The target is a LytR/AlgR family response regulator transcription factor from Eubacterium aggregans.

Target sequence: MSNEWDVLKENEYFPYTCGRETYLYMQKQIEDYRRRSDKLLVHIGKRSCFLKTESILFVEANRHHCIVRQVADRVEIDESITELSVGLPKHFLRVHRSFIINLYYIERLDYGRASLGHGIEVPIPKQRYREIKETVIARLGEIGLALDGQVVDS

Starting antibody Fv, with heavy (HC) and light (LC) chains each numbered sequentially: VH: QVQLQQPGAELVRPGASVKLSCKASGYTFTRYDINWFKQRPDQGLEWIGRILPHIGLVHYNQKFKDKAILTVDRSSSTAYMQLSSLTSEDSAVYYCTRMGYPSGSGNVKDYWGQGTSVTVSS VL: DVVMTQTPLSLPVSLGDQASISCRSSQTLQLFNSNNLLHWYLQKPGQSPKLLIYKVSNRASGVPDRFSGSGSGTDFTLKISRVEAEDLGVYFCSQTFLWPITFGGGTKLEIK

Computed backbone of the complex, before any changes:
């Protein structure tokens, strides 16, 4: 266990150190906030940037980099899709060698694709569809979500 | 049958707030996002924002960030939009929608409420 | 924001004529898999908009086959092969590729 307490004091909205009970209360408030607005550190050339994870629909591999598709824009980042997948919250799932999706946006899972809304679809390998379907359902259960009814094969 | 029911009209005073409702039926409310649109006769359709009912996550058009608040009540399958600090520029028809494009099963339809006509007058 | 430009703004026709409406986007609407997230709506007087064509060329449920869409990238076209009275109203193109979702200014299809 590294400097979790110190990091919260330095990088969060709390201007000073409090007693243990107050600190635990503040830590819970920070965790609740982060559950709603987690940020992802990425690199674009020499710049370090924070991306708001709740605004990310999916990530696409692009050669040795990634394109992060947010709701309002696309941004190419230096990380590979494998590097990025290690640091993402549990509501992200790699469903394809070239794609990570945000399960908060999933509407439907069909044979060969996942629908994220507004006509946005991400491919799912047909040969591994059953495996990926089961993984999606399990991960949704872990994060307290469920697809309405059953996942429909096309 | 999928339906989104909106009240037909609201008459409000300048400076007030109004909370518009969108009652969903005929489908599982938490599975689809709800989008809101504004339409004025001399201007086209404008997207206000969308809400994911299962987690309450909202994305706003920046133009409406300080004007509209989108919420849901999952127990009643109802989406709400609160408009604040009303002016004559807010007089419009407001639609809620369930926009969906199919995965290839052939039954492709979006669903729009009938719209609520908001009139801001003194 | 993605700007959607429709032409013409008004399209007077006689019943039975072919109609063609153009829509241009300020940037590509093409997703990685050649899907273009461009859609067409019809709004009849006193009614809500109603989806006609989704993803460029796919007809929504119940839409007659006299409606067809084409195009890619930034240039898109809606065609009506034989205009009927029920087709009159305002047509909008719309994009869902980037948010905010944006619409063209509309094309009013009306009788000469």
């Amino acid at each position: 266990m590294s400097n979790e307490w110190d990091v919260l004091k330095e990088n969060e909205y709390f201007p000073y150190t409090c007693g243990r009970e107050t600190y635990l209360y503040m830590q819970k408030q920070i965790e609740d906030y982060r559950r709603r607005s987690d940020k992802l550190l990425v690199h674009i050339g020499k710049r370090s940037c924070f991306l708001k994870t709740e605004s990310i629909l999916f990530v696409e591999a692009n050669r040795h980099h990634c394109i992060v598709r947010q709701v309002a824009d696309r941004v190419e980042i230096d990380e590979s899709i494998t590097e990025l997948s290690v640091g993402l919250p549990k509501h992200f799932l790699r469903v394809h060698r070239s794609f990570i999706i945000n399960l908060y946006y999933i509407e439907r899972l069909d044979y060969g694709r996942a629908s994220l809304g507004h006509g946005i679809e991400v491919p799912i390998p047909k040969q591994r569809y059953r495996e990926i379907k089961e993984t999606v359902i399990a991960r949704l259960g872990e994060i307290g979500l469920a697809l309405d009814g059953q996942v429909v094969d096309s | 049958q999928v339906q989104l029911q909106q009240p037909g009209a609201e008459l409000v005073r300048p400076g007030a707030s109004v909370k518009l409702s969108c009652k969903a039926s005929g489908y599982t409310f938490t599975r689809y996002d709800i989008n809101w649109f504004k339409q004025r006769p001399d201007q086209g359709l404008e997207w206000i924002g969308r809400i994911l009912p299962h987690i309450g996550l909202v994305h706003y058009n920046q133009k409406f960030k300080d004007k509209a608040i989108l919420t849901v009540d999952r127990s009643s399958s109802t989406a709400y939009m609160q408009l604040s600090s009303l002016t004559s520029e807010d007089s419009a028809v407001y639609y809620c929608t369930r926009m969906g494009y199919p995965s290839g099963s052939g039954n492709v339809k979006d669903y729009w409420g009938q719209g609520t006509s908001v009139t801001v007058s003194s | 924001d993605v700007v959607m430009t429709q032409t013409p703004l008004s399209l007077p026709v006689s019943l039975g004529d072919q109609a063609s409406i153009s829509c241009r986007s300020s940037q590509t609407l093409q997703l990685f898999n050649s899907n273009n997230l461009l859609h067409w709506y019809l709004q009849k007087p006193g009614q809500s908009p109603k989806l006609l064509i989704y993803k460029v060329s796919n007809r929504a449920s119940g839409v007659p086959d006299r409606f067809s869409g084409s195009g890619s990238g930034t240039d898109f076209t809606l065609k009506i092969s034989r205009v009927e009275a029920e087709d009159l109203g305002v047509y909008f193109c719309s994009q869902t590729f980037l948010w905010p979702i944006t619409f063209g200014g509309g094309t009013k299809l009306e009788i000469k």

None of these binders has been made or tested, so every structure and binding effect here is a prediction.

What does HC Thr28→Ser do in CDR-H1?

Result: The modelled interaction is essentially unchanged. Threonine rests against the target's Asp148, while serine, lacking the methyl group, only grazes it. That contact seems to matter little, and the starting design remains the current lead.

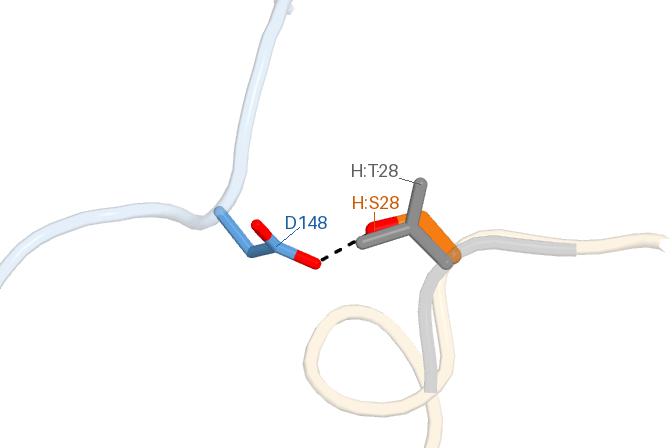
HC Thr28→Ser beside target Asp148, with the old binder laid onto the new pose, the old side chain gray, the new one orange and the target blue. Each close-up shows one of several predicted models, with close polar atoms joined by dashes; some don't hold up in repeat predictions, and the text doesn't count them.

How does HC Ser103→Arg fare in CDR-H3?

Result: This mutant is expected to be a much weaker binder. The serine hydrogen-bonds to target Asp110 and, through its backbone, to target Arg113. With arginine, no reliable binding arrangement emerges. A long, positive side chain may be hard to accommodate near the target's own arginines, so serine stays.

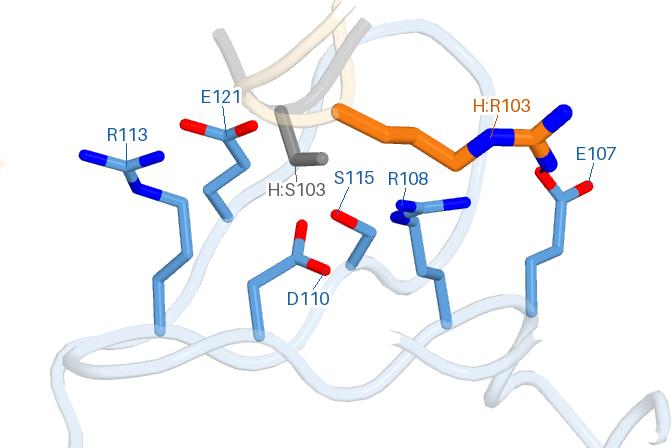
HC Ser103→Arg with target Arg108, Asp110, Arg113 and Glu121.

What happens with HC Arg31→Lys in CDR-H1?

Result: A large predicted loss follows. The arginine hydrogen-bonds to the backbone of target Glu107, whereas the lysine mutant cannot be placed on the target with confidence. Both are positive, so the reach and hydrogen-bonding geometry of the guanidinium group may matter. Arginine is retained.

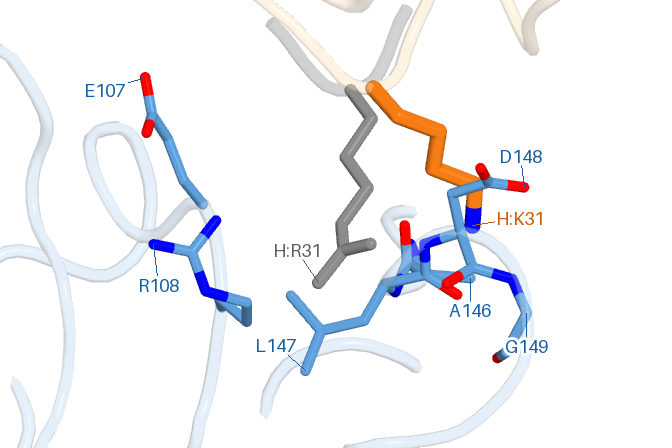
HC Arg31→Lys laid onto the earlier design's pose, near target Glu107, Arg108 and Asp148.

What about combining HC Ile55→Leu, HC Tyr101→Asn and LC Lys55→Arg?

Result: The combination is expected to reduce affinity sharply. In the current lead, HC Ile55 lies against target Tyr104 and Leu145, and HC Tyr101 against target His118 and Gly119. LC Lys55 hydrogen-bonds to the target's Gly119 backbone and forms a salt bridge with its Glu121. The mutant has no dependable pose, and the loss cannot be assigned to any one change. None is kept.

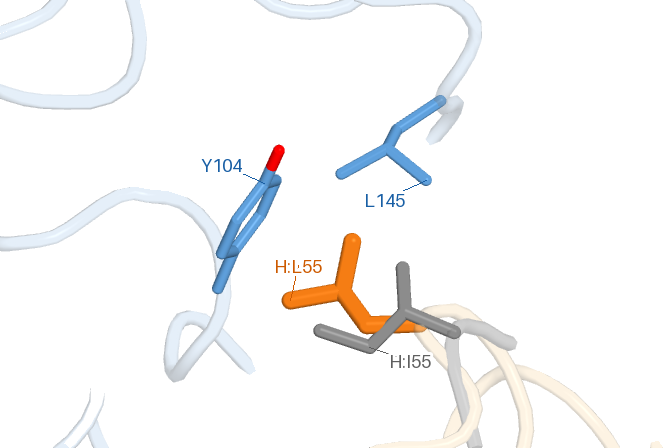
HC Ile55→Leu laid onto the earlier design's pose, with target Tyr104 and Leu145.

What is the effect of HC Met99→Leu in CDR-H3?

Result: The modelled interaction gets stronger. Methionine makes no consistent contact with the target, and leucine just brushes target His118. So light a touch hardly explains the gain, though the branched, less flexible side chain might steady the base of the loop. This mutant becomes the current lead.

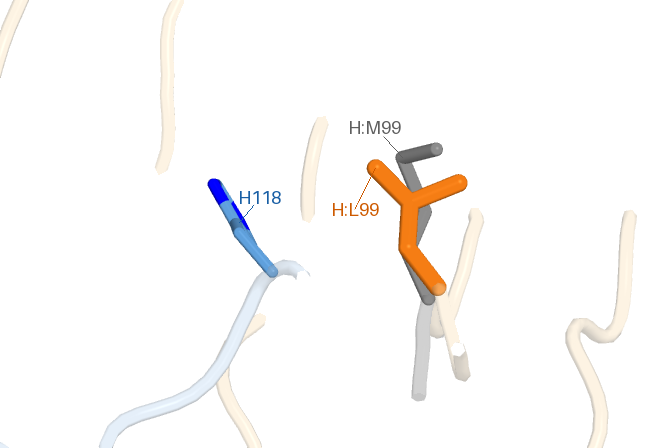
HC Met99→Leu next to target His118.

How does LC Leu98→Tyr affect CDR-L3's contact with the target?

Result: It brings a large predicted loss. Leucine sits against the target loop at Ala72 and Asp73, and with tyrosine the position of the binder becomes uncertain. The site may suit a compact aliphatic group better than a larger one with a polar tip. Leucine stays.

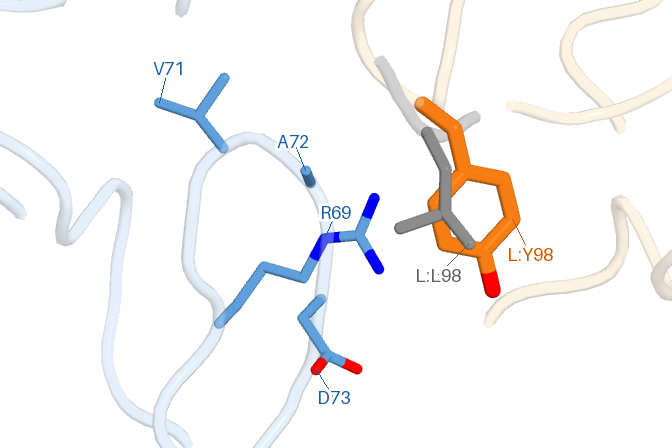
LC Leu98→Tyr with target Arg69, Val71, Ala72 and Asp73.

What comes of HC Gly106→Asp, LC Leu31→Glu and LC Phe97→Leu together?

Result: The trio is expected to enhance affinity. HC Gly106 has no lasting target contact, but aspartate forms a salt bridge with target Arg108, despite the like charge of target Asp110 nearby. At LC 31, glutamate keeps leucine's contact with target Phe58, gives up target Ile120 and pairs with target Arg69 and Arg74. LC Leu97 loses the phenylalanine's packing on target Arg74 but retains the backbone hydrogen bond to target Arg69.

The new charge pairs plausibly help, although no change is isolated here. All three enter the current lead.

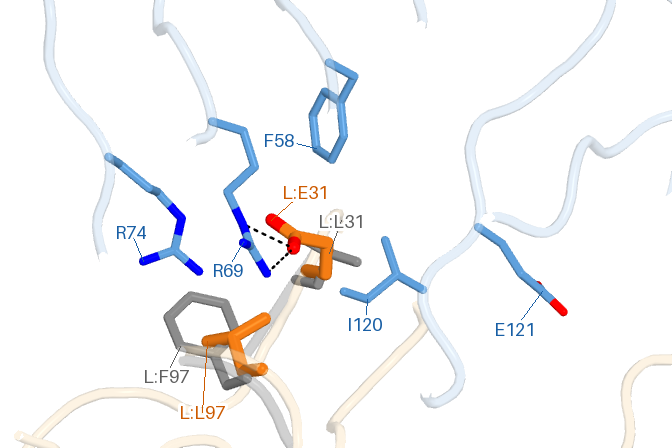
LC Leu31→Glu and LC Phe97→Leu with target Phe58, Arg69, Arg74 and Ile120.

How do HC Gly26→Asp, HC Arg31→Asp and HC Leu52→Phe work as a set?

Result: The modelled interaction gets much weaker. Aspartate at HC 26 loses glycine's faint contact with target Val152. HC Arg31 now rests on target Asp148, so its replacement puts negative charges side by side. HC 52 shifts from target Tyr105 to target Tyr104 and Leu145, and HC Asp33 loses its hydrogen bond to target His118. Losing the arginine is a plausible cause, given the lysine mutant, but the other changes may contribute. The set is dropped.

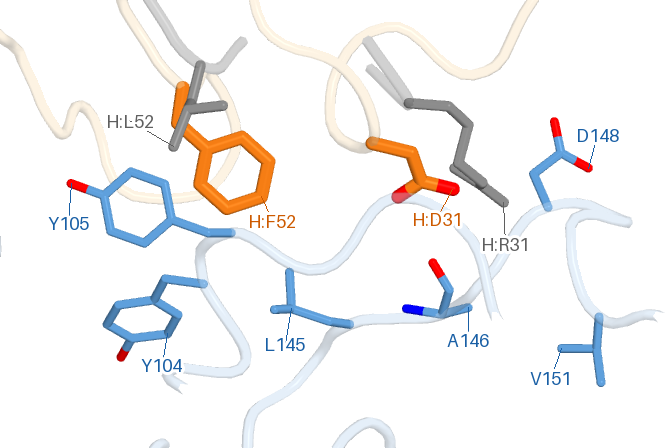
HC Arg31→Asp and HC Leu52→Phe with target Tyr104, Tyr105, Leu145 and Asp148.

What if HC Tyr32→Thr, HC Asn35→Glu and HC Lys109→Arg are made at once?

Result: The mutant is expected to bind far more weakly. Threonine loses the tyrosine's packing on target Glu107, and arginine loses the lysine's backbone hydrogen bond to target Asp153. HC Glu35 hydrogen-bonds to target His118, as asparagine does, and also packs against it, but HC Asp33 no longer bonds to that histidine. Lost contacts and neighbouring acidic side chains could both be responsible. The current lead stands.

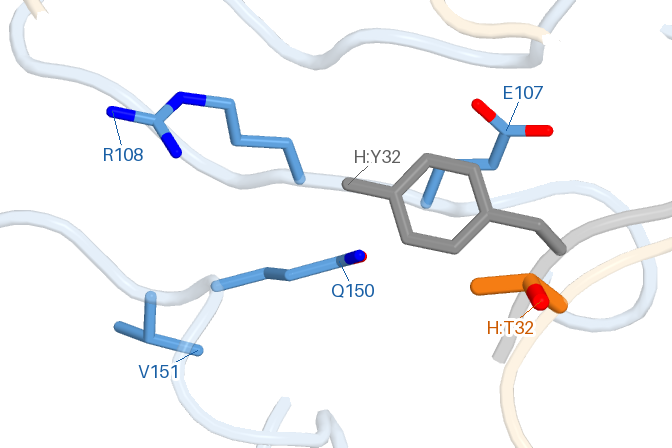
HC Tyr32→Thr with target Glu107, Arg108, Gln150 and Val151.

What does HC Tyr101→Asn do on its own?

Result: Predicted affinity falls steeply. The tyrosine covers target His118 and Gly119, and the asparagine mutant finds no convincing pose. A small amide probably cannot replace the ring's broad surface. This change could also account for the loss in the earlier combination that contained it. Tyrosine is kept.

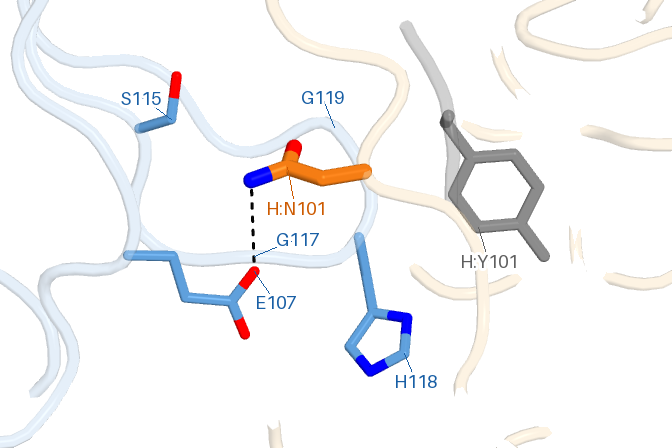
HC Tyr101→Asn with target Gly117, His118 and Gly119.

How does HC Ser103→Arg behave alongside HC Tyr111→Phe and LC Leu37→Phe?

Result: The outcome is a large predicted loss. In the current lead, HC Ser103 hydrogen-bonds to target Glu121, HC Tyr111 skims target Asp153, and LC Leu37 lies on target Gly119 and Ile120. The mutant cannot be positioned reliably. The arginine alone had a similar effect earlier, so little can be concluded about either phenylalanine. Nothing is carried forward.

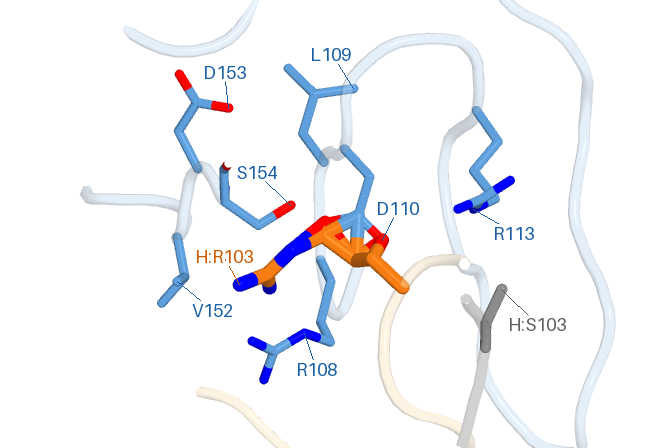
HC Ser103→Arg with target Arg108, Asp110, Arg113 and Asp153.

What happens with LC Leu98→Arg?

Result: This change is expected to reduce affinity greatly. Leucine packs against target Ala72 and Asp73. Arginine could in principle pair with that aspartate, but target Arg69 and Arg74 are also close, and no trustworthy pose results. As with tyrosine, a larger, more polar side chain seems a poor fit, and leucine remains.

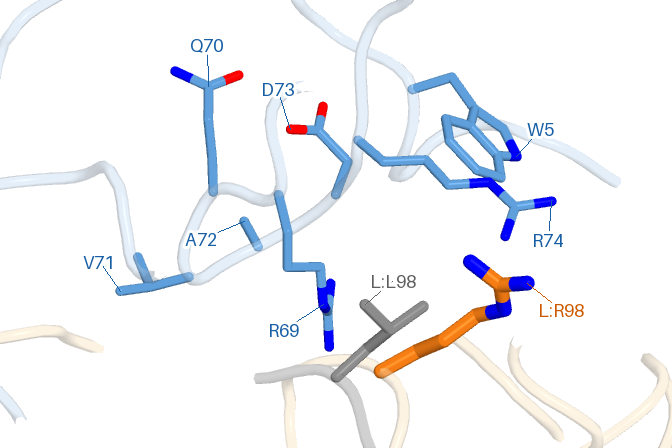
LC Leu98→Arg with target Arg69, Ala72, Asp73 and Arg74.

What does LC Glu31→Tyr do in CDR-L1?

Result: The modelled interaction weakens markedly. Glutamate touches target Phe58 and forms salt bridges with target Arg69 and Arg74. Tyrosine instead lies against target Glu121 and hydrogen-bonds to its backbone, while neighbouring LC Phe32 loses contact with target Phe58. The cost probably reflects both the lost charge pairs and a ring that disturbs local packing. Glutamate stays.

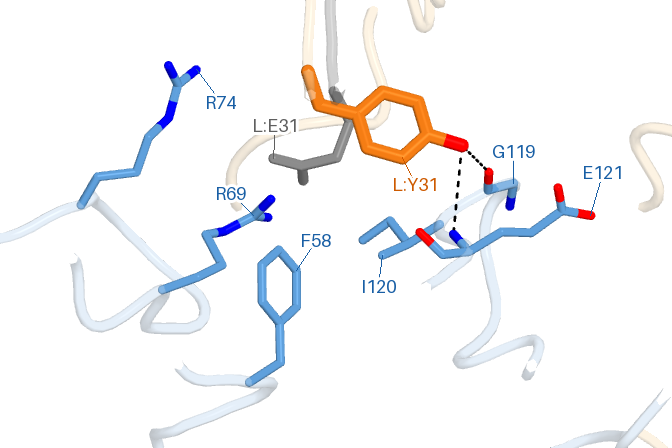
LC Glu31→Tyr with target Phe58, Arg69, Arg74 and Glu121.

How does LC Trp99→Leu fare in CDR-L3?

Result: The mutant is expected to be a much stronger binder. Leucine preserves tryptophan's packing and backbone-to-backbone hydrogen bond with target Val71, but gives up its packing and hydrogen bond with target His118. HC Arg50 now makes both kinds of contact with that histidine, and HC Leu57 gains contact with target Tyr105. Removing the bulky indole may let the heavy chain settle more closely. This becomes the current lead.

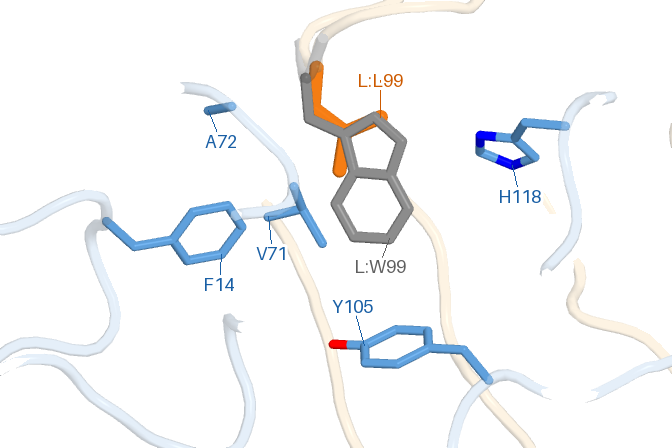
LC Trp99→Leu with target Val71, Tyr105 and His118.

What follows from HC Asp33→Lys, HC Leu57→Ile and LC Phe32→Tyr together?

Result: Predicted affinity stays about the same. Lysine at HC 33 turns a like-charge encounter with target Glu107 into a salt bridge and bonds to the target backbone at Tyr105 and Leu116, but loses the hydrogen bond to target His118. HC 57 keeps target Glu54 and trades target Tyr105 for Tyr104. LC Tyr32 keeps the phenylalanine's packing and adds a hydrogen bond to the target's Glu121 backbone. Gains and losses may cancel, and the current lead is unchanged.

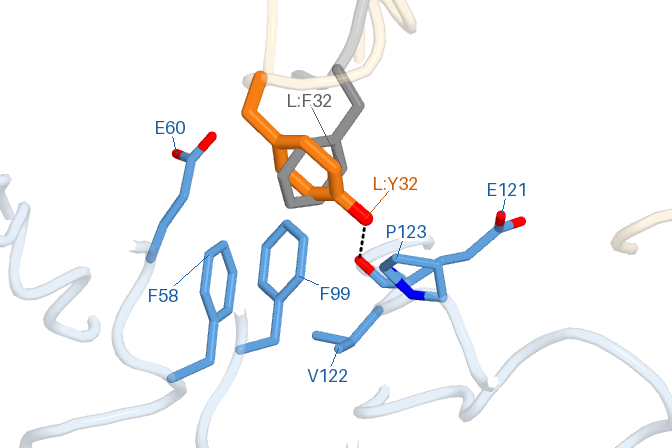
LC Phe32→Tyr with target Phe58, Glu60, Phe99, Glu121 and Pro123.

What is the effect of HC Leu57→Pro in CDR-H2?

Result: The modelled interaction gets weaker. Leucine spans target Glu54 and Tyr105, whereas proline only grazes the glutamate. Its short ring probably lacks the reach and may constrain the backbone. New hydrogen bonds from HC Arg31 to the target backbone evidently do not compensate, so leucine is retained.

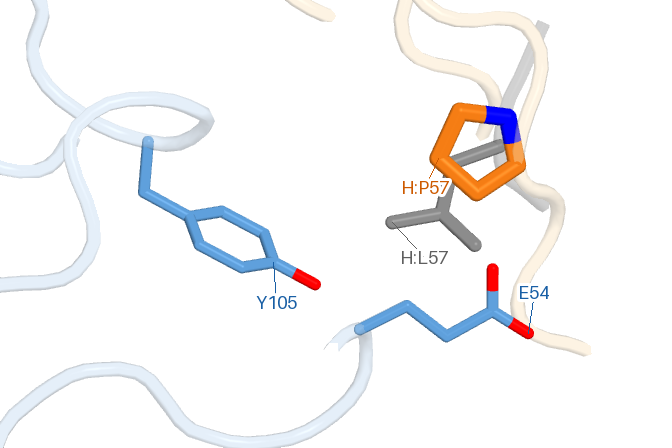
HC Leu57→Pro with target Glu54 and Tyr105.

The best design overall carries HC Met99→Leu, HC Gly106→Asp, LC Leu31→Glu, LC Phe97→Leu and LC Trp99→Leu. It has a confidently modelled interface and is expected to bind much more strongly than the starting design.

Final sequence: VH: QVQLQQPGAELVRPGASVKLSCKASGYTFTRYDINWFKQRPDQGLEWIGRILPHIGLVHYNQKFKDKAILTVDRSSSTAYMQLSSLTSEDSAVYYCTRLGYPSGSDNVKDYWGQGTSVTVSS VL: DVVMTQTPLSLPVSLGDQASISCRSSQTLQEFNSNNLLHWYLQKPGQSPKLLIYKVSNRASGVPDRFSGSGSGTDFTLKISRVEAEDLGVYFCSQTLLLPITFGGGTKLEIK

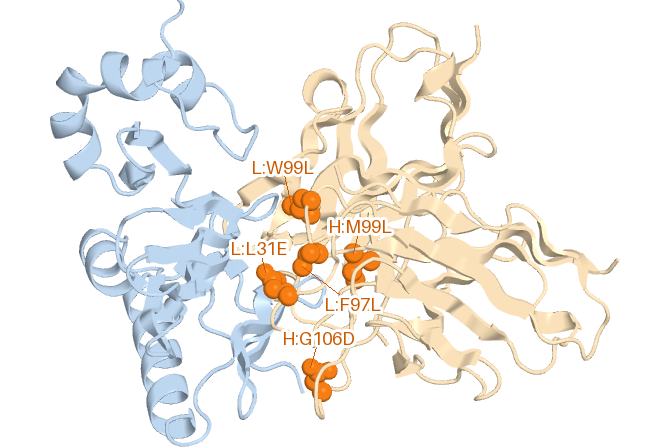
The final complex, with the target pale blue, the binder pale orange and side chains that differ from the start as orange spheres.

What does this target want from a binder?

The predictions favor surrounding target His118 with hydrogen-bonding partners (HC Asp33, Asn35 and Arg50, and LC Thr96) and an aromatic ring at HC 101. Nearby, they prefer leucine to methionine at HC 99 and to tryptophan at LC 99. Hydrophobic packing comes from LC Leu98 on the target's Ala72 loop, LC Phe32 on its Phe58 and Phe99 patch, and HC Leu52, Ile55 and Leu57 around its Tyr104 and Tyr105.

They also favor acidic groups facing the target's arginines: LC Glu31 toward target Arg69 and Arg74 and, less certainly, HC Asp106 toward target Arg108. HC 31 does best with arginine and HC 103 with a small, polar serine.

The models argue against lysine at HC 31, proline at HC 57, asparagine at HC 101, arginine at HC 103, tyrosine at LC 31, and tyrosine or arginine at LC 98.